# Antibody variants against an Asp23/Gls24 family protein

The binder covers a surface made of two helical segments, a short strand and a glutamate-rich loop. The target is an Asp23/Gls24 family envelope stress response protein from Mycoplasmatota, and the binder is an antibody Fv. Every structure and binding outcome here is computed, with nothing measured.

Target sequence: MTIQEIKTIFIDTLSATTGIVKLENPVLDIDIDKVSKDNEEKPLEDYISVTEMNGGYSFVIAVTLLEGVSAKFISSQLFKQLSLVLRKKKIKLINLTIIFKGVTK

Starting design: VH: EVQLVESGGGLVQPGGSLKLSCAASGFTVGYFNINWVRQAPGKGLEWVARIRSKLHASDTYYADSVKDRFTISRDDSKNTAYLQMNNLKTEDTAVYYCARGRSPGGNSFSYWGQGTLVTVSS VL: QTVVTQEPSLTVSPGGTVTLTCGSSTGAVTTSNYANWVQQKPGQAPRGLIGSRNTRVSGTPARFSGSLLGGKAALTLSGVQPEDEAEYYCLLRHSGVWVFGGGTKLTVL

The two are predicted to dock like this:
């Protein structure tokens, strides 16, 4: 299974998760933030960091949540859902790192 | 197969309103940026509005010519995007197309519908 | 108020090579403008050809290639066929909005 196919599965799982408003750049580098926000918009797969490890995958993402949504609950729910979807394809979820960039109403 | 089908065009008087639909099939509409583009009879293409993917917070953008009169929206449960057009003017007469990019949240105009005609005339 | 400029018309012989250009009033076109190329034949809906500067849309013939050239987006047709006679639009993104060029009418003689 290709990295792009894995990212598509991830995007589907993220989009079905209530309480996540926005997927953001996981890099907290000011130099990347200096790229004009009006002149650059990346496709969603570019915001997902994926590492392949011995038949499994590790992910790093950054998100903005709805106000009042528990980060702990979202992390647990997303991990469980992604693990289930990947296991049906005989793929292990090794690690999921979620950076919480903010909250919005 | 990726398909976009526009509907809701018709004849309307100046000052009137119409709501256009862009029904998506073969893909989940909320994963993609959706654009409305129009073409007046005998004229070139003009970009009208964009709604970003769900994971881009569904942010909306408008051409200056339609700002505050038109509203783009999306209903994920119906897999359909919309263009609400209010206070229509004769210069809004055009075929209206919806278009989608190649990749989720991407910045391209790869797939197009066949268009729906809006005529604004007394 | 951004203007995107294309040649109004160009003529090429069958089998020839032609390059269409797409310039911006705001300055040099870069990868951050996400240049797209769209083909339209009379009485038909537009068809996407090239996205994100140089990526062919599925079904776009290999004779079409996109690039950046001399501060403009460029569409090069190598080995032009009679069916390539059409109007070609470029569009660029500026400050969150898209702007179409006026279109280039390509005549194949």
């Amino acid at each position: 299974m290709t990295i792009q196919e894995i990212k598509t599965i991830f995007i589907d799982t993220l989009s079905a998760t209530t309480g996540i408003v926005k997927l953001e750049n996981p890099v907290l580098d000011i130099d990347i933030d200096k790229v004009s926000k009006d002149n650059e918009e990346k496709p969603l797969e570019d915001y997902i960091s994926v590492t392949e490890m011995n038949g499994g995958y590790s992910f790093v993402i950054a998100v903005t949540l709805l106000e009042g949504v528990s980060a702990k609950f979202i992390s647990s729910q997303l991990f469980k859902q992604l693990s289930l979807v990947l296991r049906k394809k005989k793929i292990k979820l090794i690690n999921l790192t979620i950076i919480f960039k903010g909250v919005t109403k | 197969e990726v398909q976009l089908v526009e509907s809701g065009g018709g004849l309307v008087q100046p000052g009137g309103s119409l709501k256009l639909s862009c029904a998506a099939s073969g893909f989940t509409v909320g994963y993609f940026n959706i654009n409305w583009v129009r073409q007046a009879p005998g004229k070139g293409l003009e970009w009208v509005a964009r709604i970003r993917s769900k994971l881009h917070a569904s942010d909306t953008y408008y051409a200056d010519s339609v700002k505050d009169r038109f509203t783009i929206s999306r209903d994920d449960s119906k897999n359909t995007a919309y263009l609400q057009m209010n206070n229509l003017k004769t210069e809004d007469t055009a075929v209206y197309y919806c278009a989608r990019g190649r990749s989720p949240g991407g910045n391209s105009f790869s797939y197009w519908g066949q268009g729906t005609l809006v005529t604004v005339s007394s | 108020q951004t203007v995107v400029t294309q040649e109004p018309s160009l003529t090429v012989s069958p089998g020839g090579t032609v390059t269409l250009t797409c310039g911006s009033s705001t300055g040099a076109v870069t990868t951050s403008n996400y240049a797209n190329w769209v083909q339209q034949k009379p009485g038909q809906a537009p068809r996407g050809l090239i996205g994100s500067r140089n990526t062919r849309v599925s079904g776009t013939p290999a004779r079409f290639s996109g690039s950046l050239l001399g501060g403009k987006a460029a569409l090069t047709l190598s080995g032009v066929q009679p069916e390539d006679e059409a109007e070609y639009y470029c569009l660029l993104r500026h400050s969150g909005v898209w702007v179409f060029g006026g279109g280039t009418k390509l005549t194949v003689l």

H: and L: mark the binder's heavy and light chains, and residues without a prefix belong to the target. Numbering runs sequentially along each chain.

## H:Pro104Gly

With H:Pro104Gly, affinity for the target will probably decrease. In the starting design, this CDR-H3 proline rests against Ile11. The variant cannot be placed reliably on the target, so its contacts are unknown, but glycine plausibly costs both nonpolar surface and loop stiffness. Proline stays.

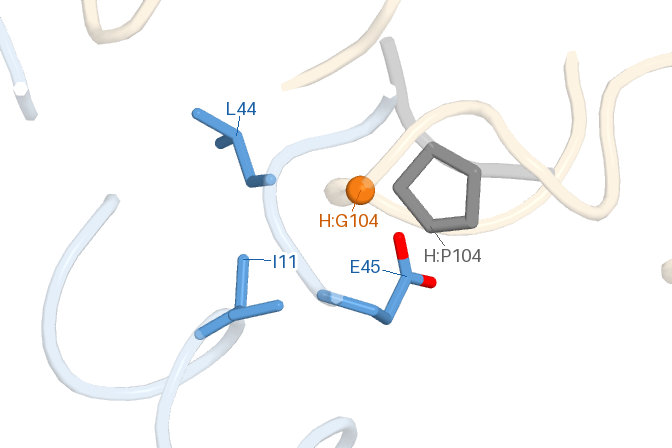
H:Pro104Gly with Ile11, Leu44 and Glu45, showing the old side chain in gray, the new in orange and target residues in blue. Each close-up shows one of several predicted models, with close polar atoms joined by dashes; some don't hold up in repeat predictions, and the text doesn't count them.

## L:Tyr34Lys

After L:Tyr34Lys, predicted affinity stays about where it was. The CDR-L1 tyrosine grazes Glu41 and Lys42, while lysine only brushes Glu41. A salt bridge appears between L:Arg53 and Asp46 without evident benefit, and the swap is not kept.

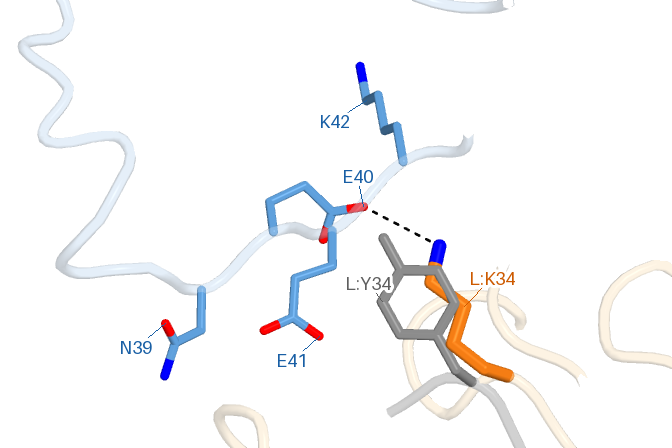
L:Tyr34Lys beside the target loop from Asn39 to Lys42.

## H:Tyr31Asn and H:Ser53Ala

Should the binder carry H:Tyr31Asn and H:Ser53Ala, its affinity is expected to rise sharply. In CDR-H1, tyrosine lies against Ser15, whereas asparagine hydrogen-bonds to Asp12 and Ser15. H:53 just reaches Leu44 as either serine or alanine. The polar bonds may suit this helix face, but neither swap is tested alone. The pair becomes the best design so far.

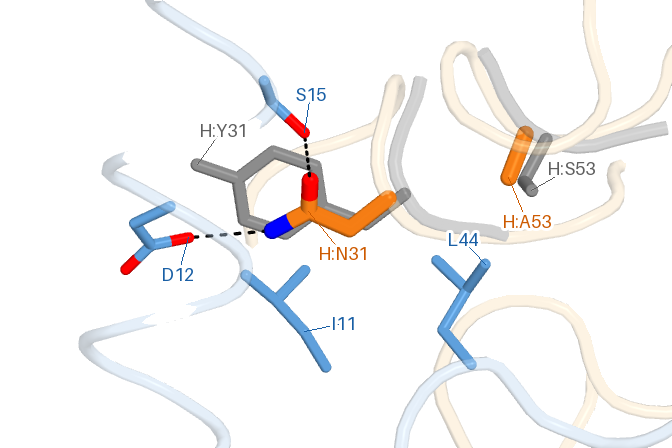
H:Tyr31Asn and H:Ser53Ala with Ile11, Asp12, Ser15 and Leu44.

## H:His56Trp

The H:His56Trp variant is predicted to bind more tightly than the best design so far. The CDR-H2 histidine hydrogen-bonds to the Lys42 backbone and contacts Leu44 and Tyr47. Tryptophan gives up that bond but extends the packing to Lys22 and Leu23. Its broader ring appears to cover this largely nonpolar patch well, although H:Arg52 stops resting on Glu41. The swap is carried forward.

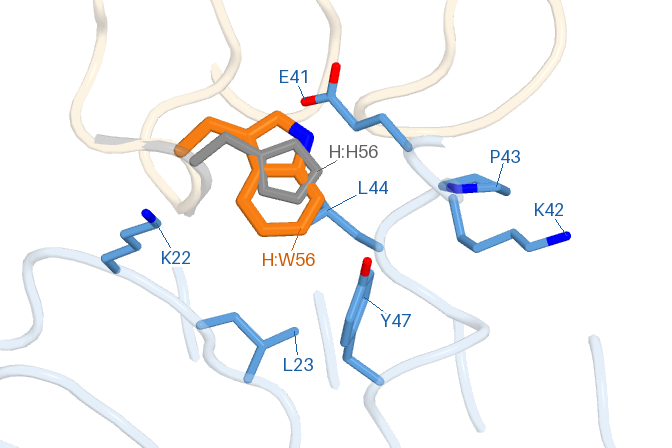
H:His56Trp among Lys22, Leu23, Lys42, Leu44 and Tyr47.

## L:Tyr34Asp

With L:Tyr34Asp, affinity will probably increase. The tyrosine now lies against Glu40 and Glu41 and bonds to the Glu41 backbone, while aspartate hardly reaches Glu41. H:Arg52 regains its packing against Glu41, and H:Ser103 loses its own against Pro43. These contacts do not readily explain a gain from adding an acid near an acidic loop. The swap joins the best design so far.

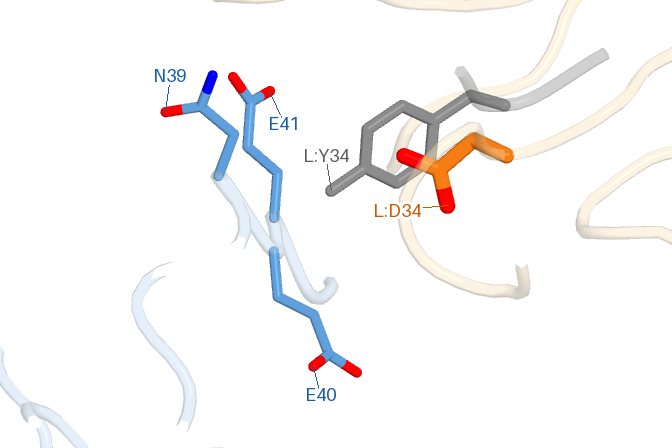
L:Tyr34Asp near Asn39, Glu40 and Glu41.

## H:Lys54Ser and H:Ala57Val

With H:Lys54Ser and H:Ala57Val, modelled affinity falls steeply. Serine loses the lysine's hydrogen bond to the Ser15 backbone, while valine keeps the alanine's backbone bond to Val21 and adds packing there. CDR-H3 gains contact with Pro43 and Leu44, but the salt bridge from H:Arg52 to Glu41 breaks. The lost polar contacts may explain the fall, and either swap could be responsible. Both are dropped.

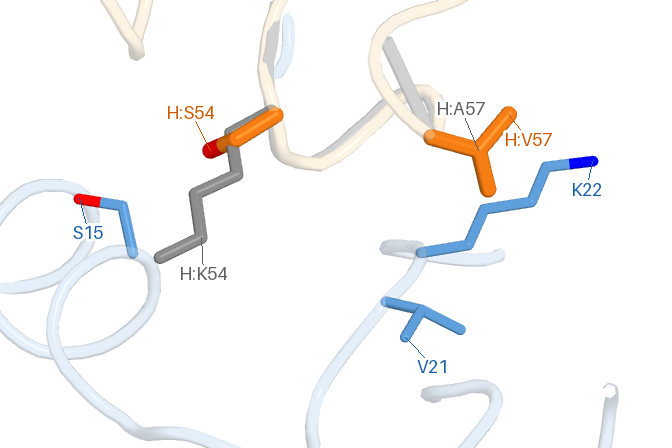
H:Lys54Ser and H:Ala57Val with Ser15, Val21 and Lys22.

## H:Asn31Thr

Should the binder carry H:Asn31Thr, its affinity is expected to hold steady. Asparagine touches Ile11 and bonds to Asp12 and Ser15, whereas threonine only skims Asp12, Ser15 and Leu44. Those hydrogen bonds therefore seem dispensable. Asparagine remains.

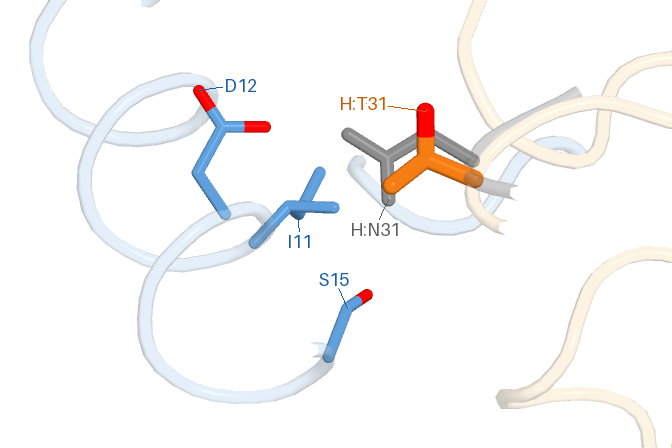
H:Asn31Thr facing Ile11, Asp12 and Ser15.

## H:Gly105Asp

The H:Gly105Asp complex is computed to be far weaker than that of the best design so far. Glycine sits lightly beside Lys42, Pro43 and Leu44. Aspartate presses on Leu44, and H:Trp56 loses Leu23, though L:Ser32 gains Glu40. A charged side chain probably fits poorly against the leucine, and the loop may need glycine's flexibility. Glycine stays.

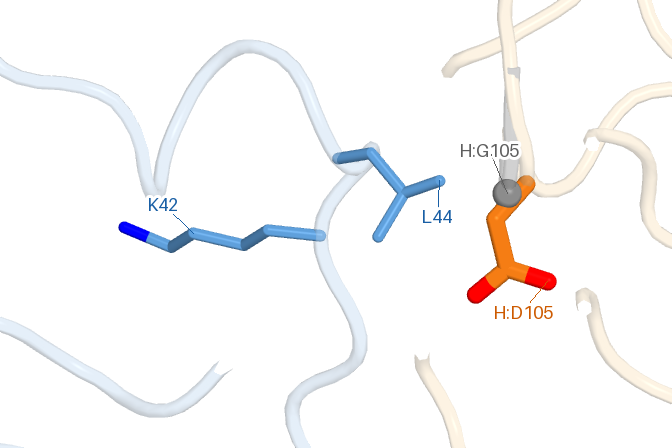
H:Gly105Asp next to Lys42 and Leu44.

## H:Gly105Glu and L:Ser32Arg

With H:Gly105Glu and L:Ser32Arg, affinity will probably decrease greatly. The glycine lightly borders Lys42 through Leu44, and the serine Asn39 and Glu40. No dependable binding arrangement emerges for the variant. The acid at H:105 is the likelier cause, given the aspartate result, but this pair cannot settle it. Neither swap is kept.

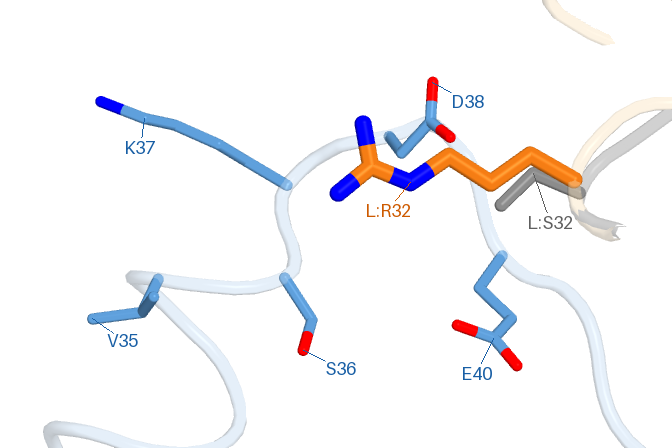
L:Ser32Arg with Val35 through Asp38 and Glu40, the variant overlaid on the earlier design's pose.

## L:Ser32Val

After L:Ser32Val, predicted affinity is essentially unchanged. Valine settles against Asp38 and Glu40, where serine only brushes Asn39 and Glu40. Extra packing on this acidic edge seems to be worth little, and serine stays.

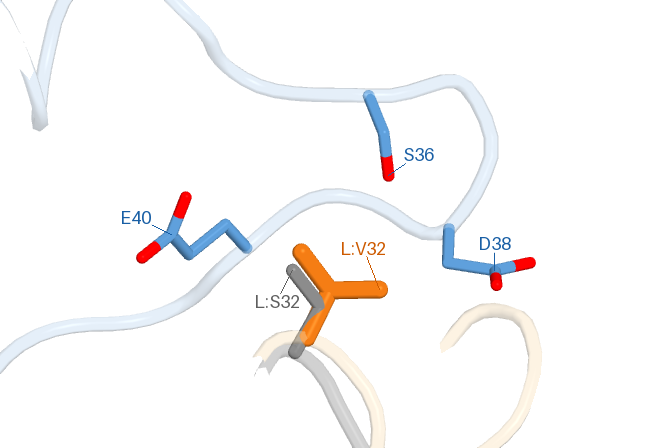
L:Ser32Val beside Ser36, Asp38 and Glu40.

## H:Arg50Tyr

Should the binder carry H:Arg50Tyr, its affinity is expected to fall. Arginine forms a salt bridge with Glu41, which the neutral tyrosine scarcely touches. H:Arg52 also loses its packing there, while H:Ser103 gains Pro43. The missing charge pair is the likely cost, and arginine is retained.

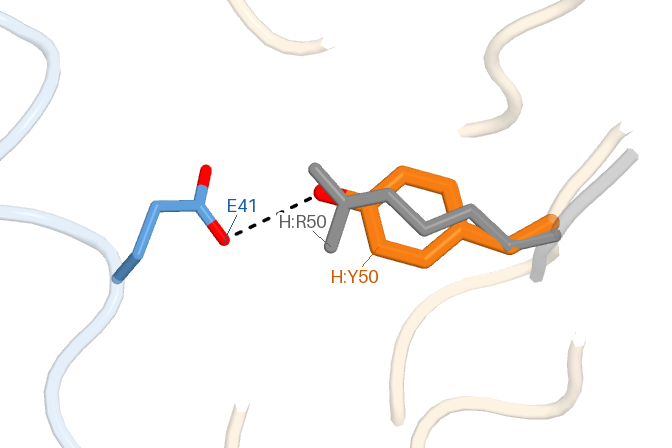
H:Arg50Tyr with Glu41.

## H:Leu55Val and H:Ala57Val

The variant with H:Leu55Val and H:Ala57Val is predicted to bind far less tightly than the best design so far. Leucine nestles against Leu14, Ser15 and Leu44, and the backbones of H:55 and H:57 bond to Leu23 and Val21 respectively. The variant has no trustworthy placement. Branched valines might disturb this pairing or fall short of the target's leucines. H:Ala57Val now features in two large losses but is isolated in neither. The pair is discarded.

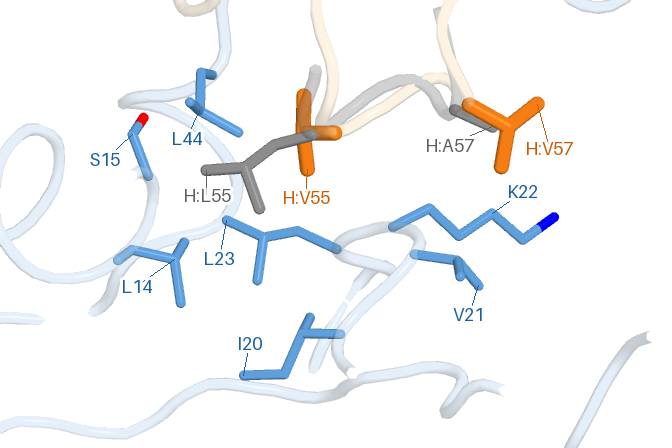
H:Leu55Val and H:Ala57Val with Leu14, Ser15, Val21, Leu23 and Leu44.

## H:Arg52Ser

With H:Arg52Ser, affinity will probably decrease. Arginine lies along Glu41 and forms a salt bridge with it, while serine offers only a hydrogen bond. L:Arg93 also loses its packing and salt bridge there, suggesting that the arginines hold this glutamate together. A new contact between H:Ser103 and Pro43 does not compensate, and arginine stays.

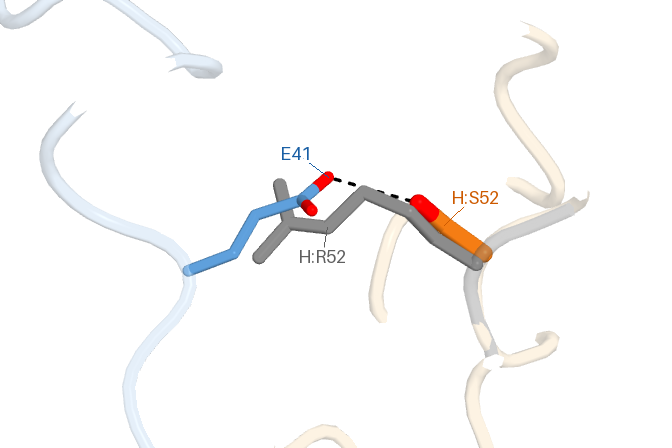
H:Arg52Ser with Glu41.

## H:Asn31Tyr and H:Trp56Lys

With H:Asn31Tyr and H:Trp56Lys, computed affinity stays about level. Tyrosine keeps a hydrogen bond to Asp12 and lies against Asp12 and Ser15. Lysine gives up Lys22 and Leu23, retains Leu44 and Tyr47, and bonds to the Glu40 and Lys42 backbones. H:Arg52 and H:Asn107 also gain bonds to the loop backbone, but H:Arg52 loses its Glu41 packing and nears the like-charged Lys22. Gains and losses may cancel, and neither swap is adopted.

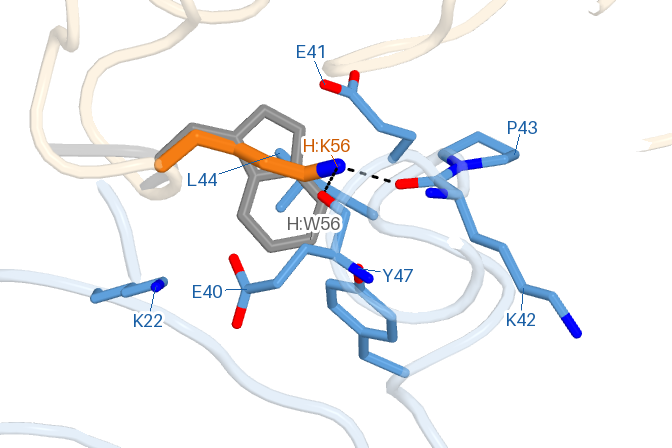
H:Trp56Lys among Lys22, Glu40, Lys42, Leu44 and Tyr47.

## L:Ser32Arg

Should the binder carry L:Ser32Arg alone, its affinity is expected to hold steady. Arginine turns the serine's light touch on Glu40 into packing, without a salt bridge. This points to H:Gly105Glu as the main cause of the earlier pair's loss. Serine remains.

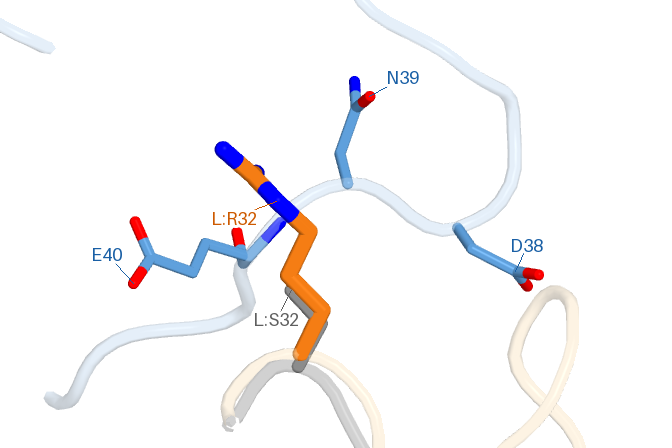
L:Ser32Arg near Asp38, Asn39 and Glu40.

## H:Trp56Tyr

The H:Trp56Tyr variant is modelled to bind about as tightly as the best design so far. Tyrosine keeps Lys22, Leu44 and Tyr47, loses Leu23 and bonds to the Lys42 backbone. That bond may offset the smaller ring. Tryptophan stays.

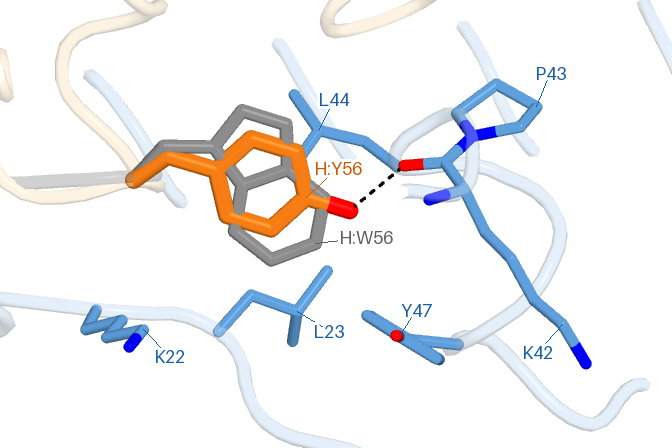
H:Trp56Tyr with Lys22, Leu23, Lys42, Leu44 and Tyr47.

## H:Asn31Phe and H:Arg50Lys

With H:Asn31Phe and H:Arg50Lys, affinity will probably decrease sharply. Phenylalanine rests on Ser15 without the asparagine's hydrogen bonds, while lysine preserves the Glu41 salt bridge. H:Trp56 loses Lys22 and H:Pro104 loses its backbone bond to Leu44, though L:Arg93 gains a bond to the Glu41 backbone. This suggests a wider shift that cannot be assigned to either swap. Both are dropped.

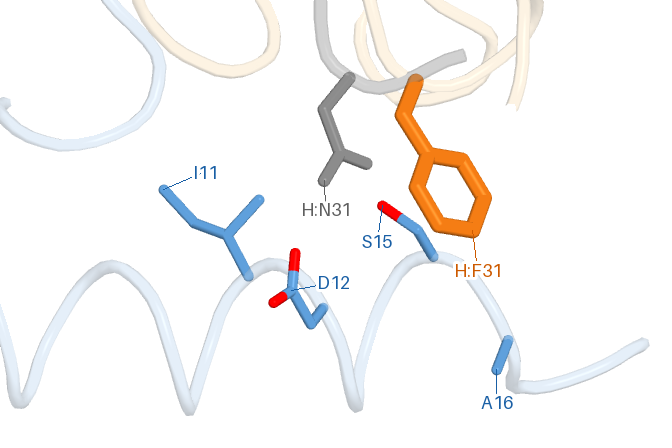
H:Asn31Phe facing Ile11, Asp12, Ser15 and Ala16.

## H:Asn107Phe

After H:Asn107Phe, predicted affinity falls steeply. The CDR-H3 asparagine hydrogen-bonds to Glu41. Phenylalanine instead lies against Glu40 and Glu41, and L:Arg93 loses its packing on Glu41. Covering carboxylates with a ring that cannot hydrogen-bond is probably costly. Asparagine stays.

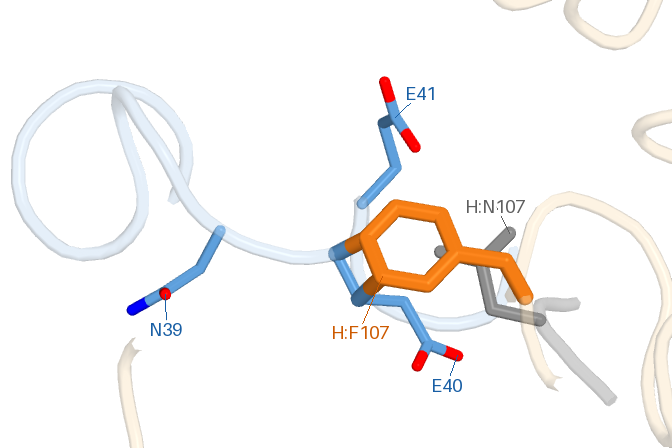
H:Asn107Phe beside Asn39, Glu40 and Glu41.

## The resulting design

The best design overall carries H:Tyr31Asn, H:Ser53Ala, H:His56Trp and L:Tyr34Asp. It is predicted to bind far more tightly than the start, with a confidently modelled interface.

Final design: VH: EVQLVESGGGLVQPGGSLKLSCAASGFTVGNFNINWVRQAPGKGLEWVARIRAKLWASDTYYADSVKDRFTISRDDSKNTAYLQMNNLKTEDTAVYYCARGRSPGGNSFSYWGQGTLVTVSS VL: QTVVTQEPSLTVSPGGTVTLTCGSSTGAVTTSNDANWVQQKPGQAPRGLIGSRNTRVSGTPARFSGSLLGGKAALTLSGVQPEDEAEYYCLLRHSGVWVFGGGTKLTVL

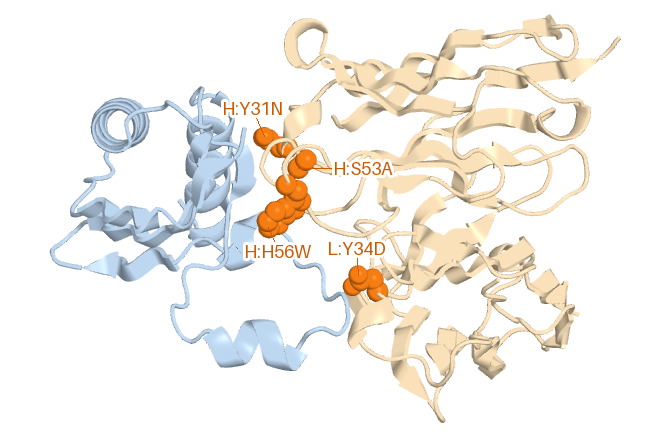
The whole final complex, with the target pale blue, the binder pale orange and side chains that differ from the start as orange spheres.

## What the target wants from a binder

The predictions favor positive charges and hydrogen-bond donors around Glu41, supplied by H:Arg50, H:Arg52, L:Arg93 and H:Asn107. They also favor nonpolar cover for Ile11, Leu14, Leu23, Leu44 and Tyr47, shared among H:Pro104, H:Leu55 and a tryptophan or tyrosine at H:56. H:Lys54, H:Leu55 and H:Ala57 bond to the target backbone and seem best left intact, although they are tested only in pairs.

There is more freedom at H:31, where asparagine and threonine do equally well, and at L:32, which accepts serine, valine or arginine. Aspartate is favored at L:34 for unclear reasons. The predictions argue against an acid in place of H:Gly105, glycine at H:104, neutral replacements for the heavy-chain arginines at Glu41, and a nonpolar ring at H:107.